# A nanobody against a polyhydroxyalkanoic acid system protein

A glutamate on one of the target's helices, ringed by hydrogen bonds from the starting nanobody's CDR2 loop, is the landmark of this largely helical site. The target is a polyhydroxyalkanoic acid system protein from Halieaceae, possibly one domain of it. All structures and binding outcomes here are computed rather than measured.

Target sequence: MSDIRLSRTHSLSSEEREVVMSALVEYLVETLNATVKRSTDRVTFRGKGYGGHVTLDAGTVEGSVRLGGMMKPLKGVISREIGKVLDNYLGAP

Starting nanobody: QVQLVESGGGLVQPGRSLRLSCAASGYTENILLWAWYRQAPGKQRELVASISVGGGTYYADSVKGRFTISRDNGKNTVYLQMNSLKPEDTAVYYCNVDFNDYWGQGTQVTVSS

Computed backbone of the complex, before any changes:
Amino acid sequence: MSDIRLSRTHSLSSEEREVVMSALVEYLVETLNATVKRSTDRVTFRGKGYGGHVTLDAGTVEGSVRLGGMMKPLKGVISREIGKVLDNYLGAP
Amino acid sequence: QVQLVESGGGLVQPGRSLRLSCAASGYTENILLWAWYRQAPGKQRELVASISVGGGTYYADSVKGRFTISRDNGKNTVYLQMNSLKPEDTAVYYCNVDFNDYWGQGTQVTVSS
């Protein structure tokens, strides 16, 4: 069961989706030091105190994040910040 | 309010170079991705190049090897060095941050003999 689930619609082109996913992998690996596995439209990640996935298809983006016990009290803050990032990348609903 | 100001466009002959600049202001969050788009008359706006906060780049096939995107994180500024310009590069060029819906006026690039 995930602690954070977010979904948005989007109108990104296939090139823009690839750029977004590549940037996400880069951020997870280089900034957050996460272990990442990538498939066609999905990134799965695991780091210290968190893990999850992002799926970005032609019309929707969906993210799911599980938080470890020490990070669970921050669920609201983390969810809000992820929502802000998605809004910036996808144009605010 | 986010504001994007593009500059550096002009009229040049084929084979020449231009360098575009774009400054972002009013943006209070860390910028994760810069992009350049262009829009030629009668065509949809297309992604030309992007650079992520980590330095990863993307280039459209039509500009690979000729265009170089770069940025200055401390100045919230992105650049596009355009070499070996061709008539088909003629367009209004726009910068964009994080693929959002905010757009500036753009800067016109015209490549003609």
């Amino acid at each position: 069961m995930s602690d954070i689930r977010l979904s948005r619609t989007h109108s990104l082109s296939s090139e823009e989706r690839e750029v977004v996913m590549s940037a996400l992998v880069e951020y997870l690996v280089e900034t957050l030091n996460a272990t990442v596995k990538r498939s066609t439209d999905r990134v799965t990640f695991r780091g210290k105190g968190y893990g999850g996935h992002v799926t970005l298809d032609a019309g929707t983006v969906e993210g799911s994040v599980r938080l470890g016990g020490m990070m669970k009290p921050l669920k609201g803050v983390i969810s809000r910040e992820i929502g802000k990032v998605l809004d910036n990348y996808l144009g605010a609903p | 309010q986010v504001q994007l100001v593009e500059s550096g466009g002009g009229l040049v002959q084929p084979g020449r170079s231009l360098r575009l600049s774009c400054a972002a202001s009013g943006y209070t969050e860390n910028i994760l991705l810069w992009a350049w788009y262009r829009q030629a008359p009668g065509k949809q706006r297309e992604l030309v190049a992007s650079i992520s906060v980590g330095g990863g780049t993307y280039y459209a096939d039509s500009v690979k090897g000729r265009f170089t995107i770069s940025r200055d994180n401390g100045k919230n500024t992105v650049y596009l060095q355009m070499n070996s310009l061709k008539p088909e590069d003629t367009a209004v060029y726009y910068c964009n941050v994080d693929f959002n819906d905010y757009w500036g006026q753009g800067t016109q690039v015209t490549v003609s003999s």

Numbering is sequential along each chain, not an antibody scheme. Mutations are always in the nanobody. Each variant is built on, and compared with, the baseline: the best design so far.

## 1. Positions 29 and 33

We change glutamate 29 to alanine and leucine 33 to lysine, both in CDR1. Glu29 grazes target Lys84 and Asn88, while Leu33 rests on target Val19 and Tyr89.

The variant scores far below the baseline, with no reliable pose. A charged lysine probably suits this nonpolar patch poorly, though the alanine may also contribute.

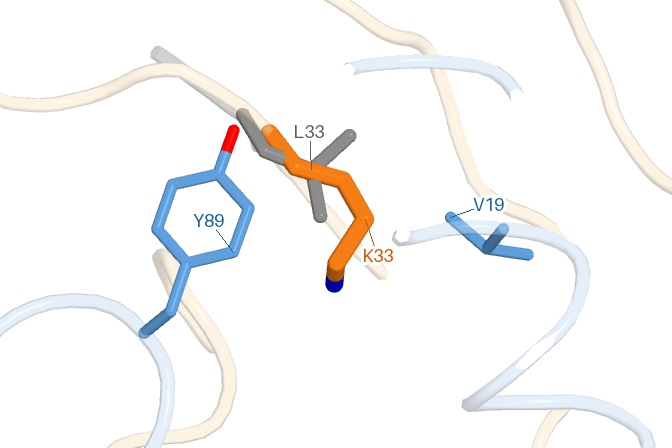
Leucine 33 to lysine near target Val19 and Tyr89, with the old side chain gray, the new one orange and target residues blue. These views use one predicted model apiece and draw its polar contacts as dashes; the discussion ignores those that don't recur across predictions.

## 2. Positions 54 and 100

This variant takes glycine 54 to aspartate in CDR2 and asparagine 100 to leucine in CDR3. The Gly54 backbone hydrogen-bonds to target Glu26; Asn100 brushes target Gly91.

The calculation strongly disfavors the pair and leaves the pose uncertain. Aspartate could be repelled by Glu26, or the turn may need glycine's flexibility.

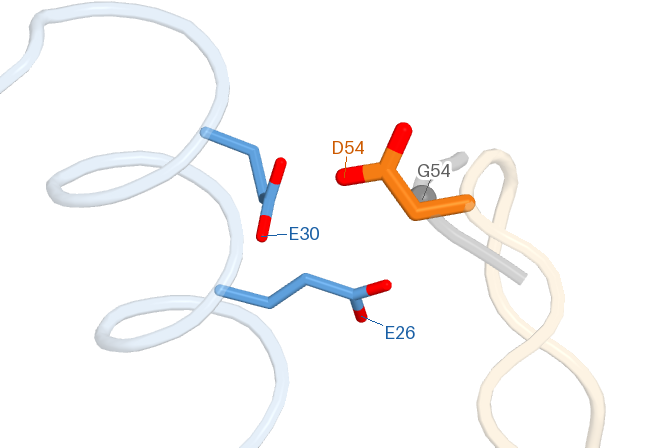
Glycine 54 to aspartate, with target Glu26 and Glu30.

## 3. Positions 50 and 54

In CDR2 we change serine 50 to glycine and glycine 54 to tyrosine. Ser50 lies lightly against target Val19, and Gly54 bonds to target Glu26.

The design comes out far behind in the prediction, without a convincing placement. Tyrosine is uncharged, so any problem at 54 probably goes beyond repulsion.

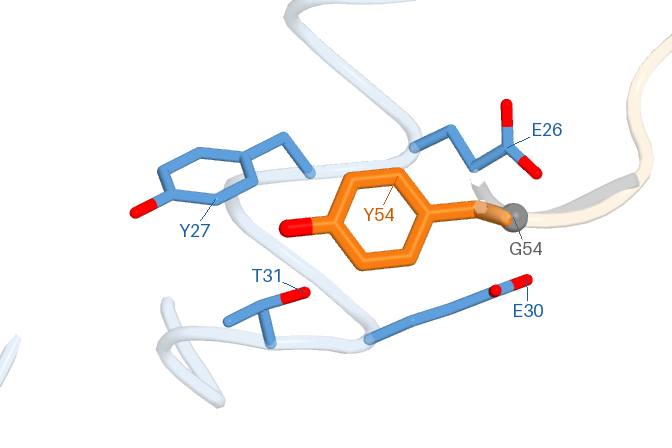
Glycine 54 to tyrosine, laid onto the baseline pose, with target Glu26, Tyr27, Glu30 and Thr31.

## 4. Positions 54 and 58

Next come glycine 54 to lysine and tyrosine 58 to leucine. Gly54 again starts from its bond to target Glu26, while Tyr58 in CDR2 covers target Val19.

Together they are predicted to diminish binding sharply, and no dependable pose emerges. Even a charge opposite to Glu26 brings no rescue, although losing the aromatic ring confounds the comparison.

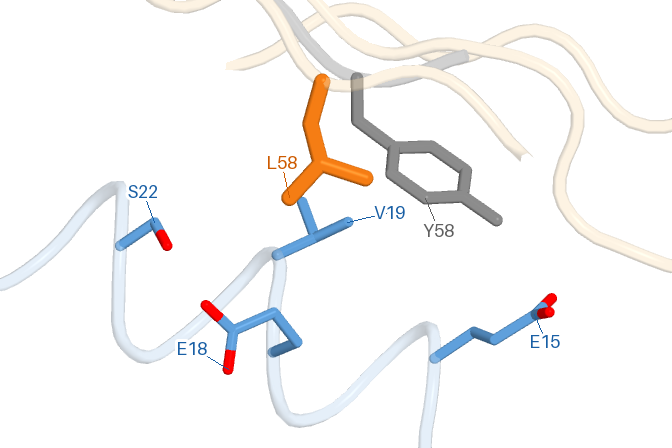
Tyrosine 58 to leucine, with target Glu15, Glu18, Val19 and Ser22.

## 5. Positions 50 and 98

Here the mutations are serine 50 to arginine and aspartate 98 to glutamate. Ser50 skims target Val19, and Asp98 in CDR3 leans on target Asn88.

The combination is predicted to be highly deleterious, and the complex is poorly defined. Both side chains grow, so crowding at either position is plausible.

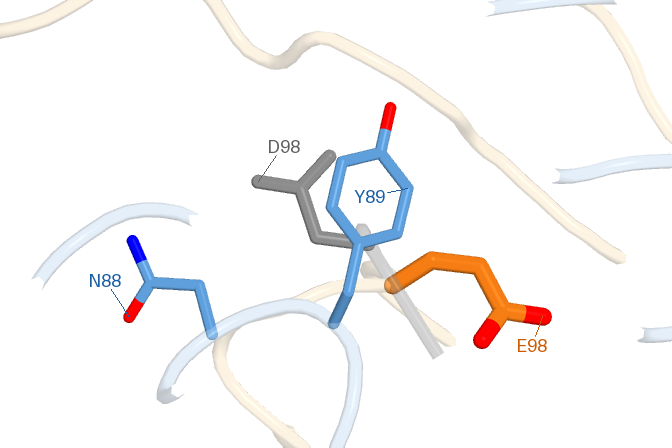
Aspartate 98 to glutamate, laid onto the baseline pose, with target Asn88 and Tyr89.

## 6. Positions 52 and 99

We change serine 52 to threonine and phenylalanine 99 to valine. Ser52 in CDR2 hydrogen-bonds to target Glu26. Phe99 in CDR3 nestles among target Leu12, Glu16, Val19 and Val20.

This pair scores well below the baseline and has no trustworthy pose. Valine likely underfills the mostly hydrophobic pocket, while threonine's added methyl could disturb the hydrogen bond.

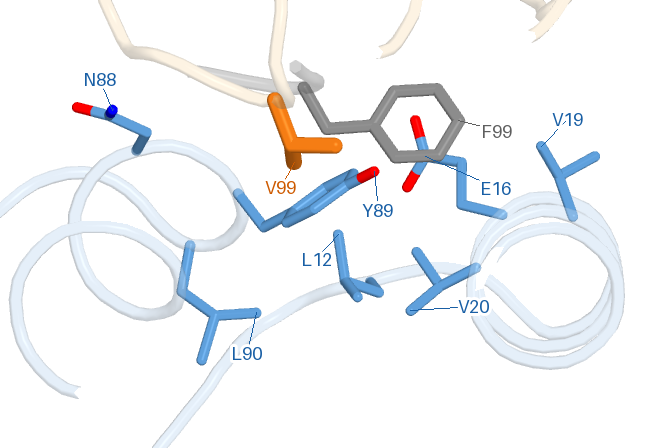
Phenylalanine 99 to valine, laid onto the baseline pose, with target residues including Leu12, Glu16, Val19 and Val20.

## 7. Positions 55 and 98

The mutations are glycine 55 to arginine in CDR2 and aspartate 98 to glycine. Gly55 bonds to target Glu26 through its backbone, and Asp98 sits against target Asn88.

The variant comes out ahead in the prediction, and both mutations enter the baseline. Arg55 keeps the backbone bond, while Gly98 only brushes target Asn88 and Tyr89. Hydrogen bonds appear from the nanobody's Leu32 backbone to target Asn88, and between the backbones of its Phe99 and target Tyr89. Removing the aspartate may let the loops settle closer, but neither mutation is tested alone.

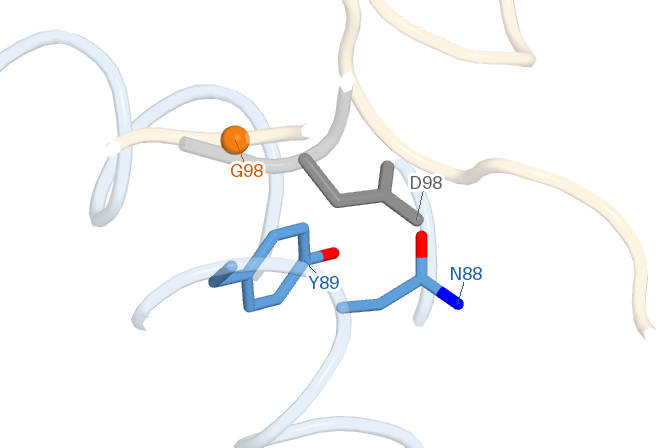
Aspartate 98 to glycine, with target Asn88 and Tyr89.

## 8. Positions 27 and 54

We change tyrosine 27 to asparagine in CDR1 and glycine 54 to glutamine. The nanobody's Tyr27 has no lasting target contact; Gly54 bonds to target Glu26.

The calculation disfavors this variant. Asn27 also stays clear of the target. Gln54 lies against target Glu26 and Glu30 and hydrogen-bonds to target Thr31, but the backbone bonds from 54 and 55 to Glu26 disappear. A side chain at 54 may displace the turn.

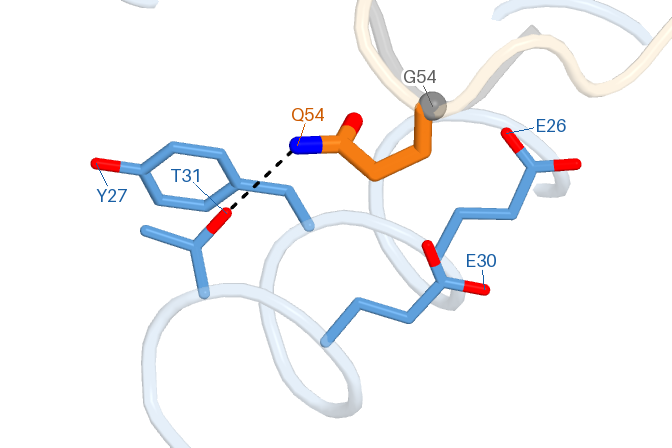
Glycine 54 to glutamine, with target Glu26, Tyr27, Glu30 and Thr31.

## 9. Positions 27 and 52

This variant combines tyrosine 27 to histidine with serine 52 to alanine. Of the two, only Ser52 steadily engages the target, bonding to Glu26.

Binding is predicted to diminish greatly, and the pose becomes unreliable. The missing hydroxyl is the likelier cause, although Tyr27 might help shape CDR1.

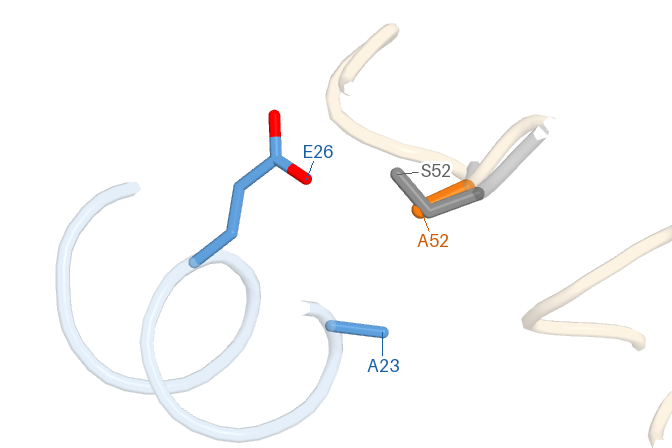
Serine 52 to alanine, with target Ala23 and Glu26.

## 10. Positions 33 and 50

We change leucine 33 to isoleucine and serine 50 to asparagine. Leu33 spans target Val19 and Tyr89, and Ser50 just reaches that same valine.

The result scores far below the baseline, with no credible pose. Isoleucine is just as hydrophobic but branches nearer the backbone, and asparagine adds bulk, so either may fit badly around Val19.

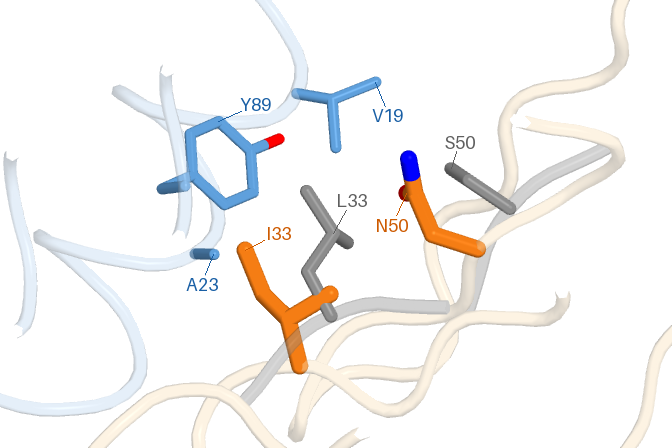
Leucine 33 to isoleucine and serine 50 to asparagine, with target Val19, Ala23 and Tyr89.

## 11. Positions 52 and 100

Now serine 52 to alanine is paired with asparagine 100 to lysine. Ser52 bonds to target Glu26, while Asn100 grazes target Leu90 and Gly91.

These mutations are predicted to be strongly deleterious. Ala52 merely brushes target Ala23 and Glu26. Lys100 bonds to the backbone of target Asp87 and rests on Gly91, but the nanobody loses its backbone bonds from Gly54 to target Glu26 and from Phe99 to target Tyr89. Both Ala52 variants fare badly, suggesting that the hydroxyl anchors CDR2.

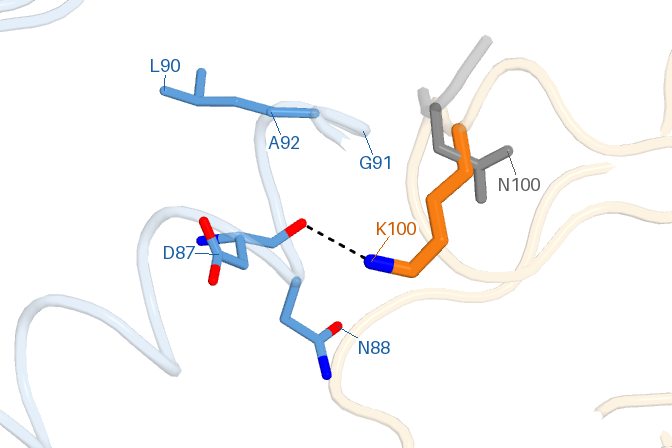
Asparagine 100 to lysine, with target Asp87, Asn88, Leu90, Gly91 and Ala92.

## 12. Positions 27 and 98

The mutations are tyrosine 27 to glutamine and glycine 98 to tyrosine. The nanobody's Tyr27 makes no steady contact, and Gly98 lightly meets target Asn88 and Tyr89.

This design falls far behind in the prediction. Neither new residue holds a contact, and the nanobody's Leu32 loses its packing on target Val85 and Asn88, along with its backbone bond to the latter. Bulk at 98 may push CDR1 away, though Gln27 could also alter that loop.

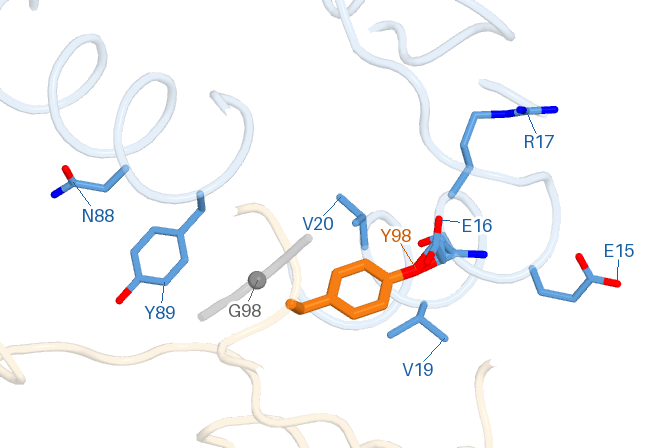
Glycine 98 to tyrosine, with target residues including Glu16, Val19, Asn88 and Tyr89.

## 13. Positions 31 and 55

We change isoleucine 31 to histidine in CDR1 and arginine 55 to tyrosine. Ile31 skims target Asn88, and the Arg55 backbone bonds to target Glu26.

The pair is heavily disfavored by the calculation. Both new residues keep those contacts, though the nanobody's Gly54 loses its bond to Glu26. So small a shift does not readily explain the drop.

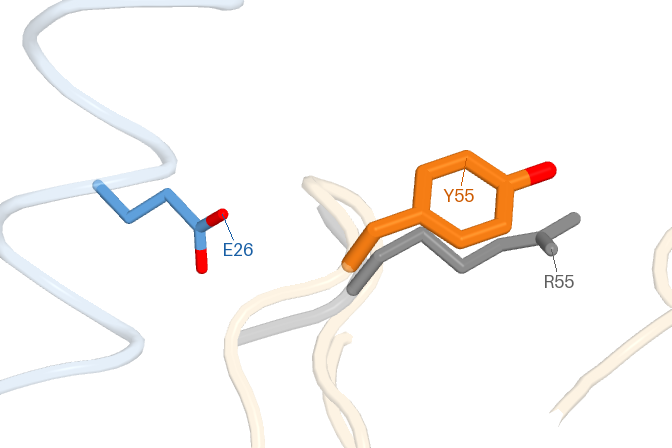
Arginine 55 to tyrosine, with target Glu26.

## 14. Positions 32 and 50

Here we take leucine 32 to arginine and serine 50 to aspartate. Leu32 in CDR1 lies against target Tyr27, Val85, Asn88 and Tyr89, with a backbone bond to Asn88. Ser50 grazes target Val19.

The variant scores far below the baseline and cannot be placed with confidence. Both mutations put charge beside nonpolar surface, where shedding water is probably costly.

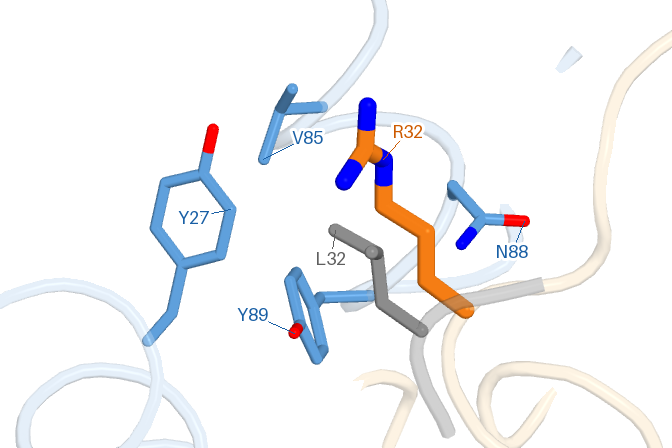
Leucine 32 to arginine, with target Tyr27, Val85, Asn88 and Tyr89.

## 15. Positions 55 and 101

This variant joins arginine 55 to tyrosine with aspartate 101 to asparagine in CDR3. The Arg55 backbone bonds to target Glu26, while Asp101 has no steady partner on the target.

The pair is predicted to boost binding and becomes the baseline. Tyr55 retains the backbone bond, and Asn101 lightly touches target Gly91 and Ala92. Removing a negative charge may help against this acidic site. Since variant 13 also has Tyr55, the contrast points to the partner mutations, without showing whether tyrosine itself helps.

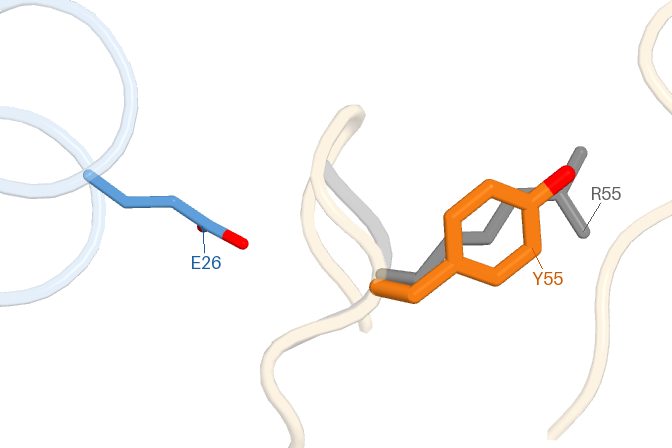
Arginine 55 to tyrosine, shown beside target Glu26.

## 16. Positions 32 and 58

We change leucine 32 to methionine and tyrosine 58 to arginine. Leu32 rests on target Tyr27, Val85 and Tyr89, its backbone now bonding to Tyr89. Tyr58 covers target Glu15 and Val19.

The design comes out far behind in the prediction. Met32 keeps its contacts except with Val85. Arg58 still touches Val19, forms a salt bridge with target Glu18 and hydrogen-bonds to target Ser22. The nanobody's Leu47 and Ser50 gain packing on target Glu16 and Val19, respectively, but its Tyr55 loses the bond to target Glu26. Exposed polar contacts may be poor compensation for a loosened CDR2 and lost hydrophobic packing.

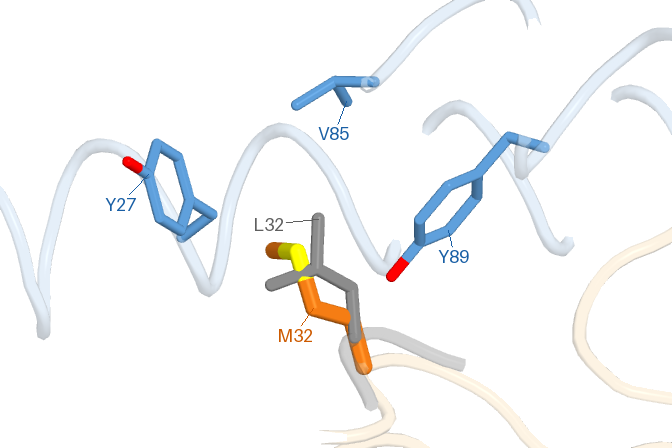
Leucine 32 to methionine, with target Tyr27, Val85 and Tyr89.

## What the predictions favor

The best design is variant 15, which differs from the start by glycine 55 to tyrosine, aspartate 98 to glycine and aspartate 101 to asparagine. It scores far above the starting nanobody, and its predicted interface is moderately confident.

Final nanobody: QVQLVESGGGLVQPGRSLRLSCAASGYTENILLWAWYRQAPGKQRELVASISVGYGTYYADSVKGRFTISRDNGKNTVYLQMNSLKPEDTAVYYCNVGFNNYWGQGTQVTVSS

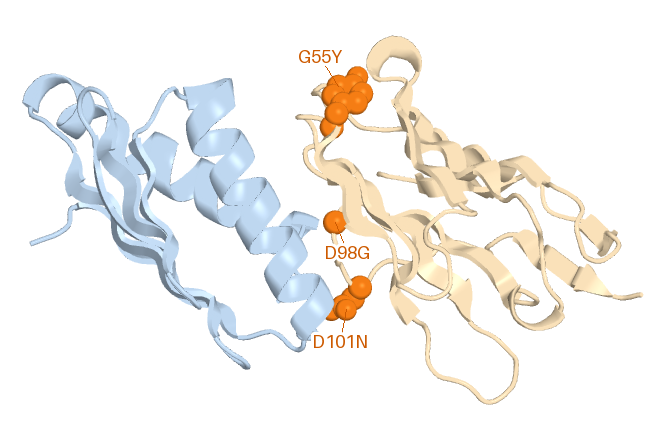
The final complex, with the target pale blue, the nanobody pale orange and side chains that differ from the start as orange spheres.

Because mutations come in pairs, lessons about single positions remain inferences. The predictions favor a hydrophobic center: the nanobody's Leu32, Leu33 and Val97 around target Tyr89, its Phe99 among target Leu12, Val19 and Val20, and its Tyr58 over target Glu15 and Val19.

Hydrogen bonds frame that center. Target Glu26 is held by the nanobody's Ser52 hydroxyl and the backbone at 55, where the side chain can vary. Nanobody Tyr37 bonds to target Glu16, the Leu32 and Phe99 backbones bond to target Tyr89, and nanobody Asn100 bonds to the backbone of target Asn88.

The calculations also favor serine at nanobody position 50, glycine at 54 and 98, and a neutral residue at 101. They argue against charge in the hydrophobic center, shrinking Phe99, crowding either glycine position, and giving up bonds to target Glu26 for new contacts at the rim.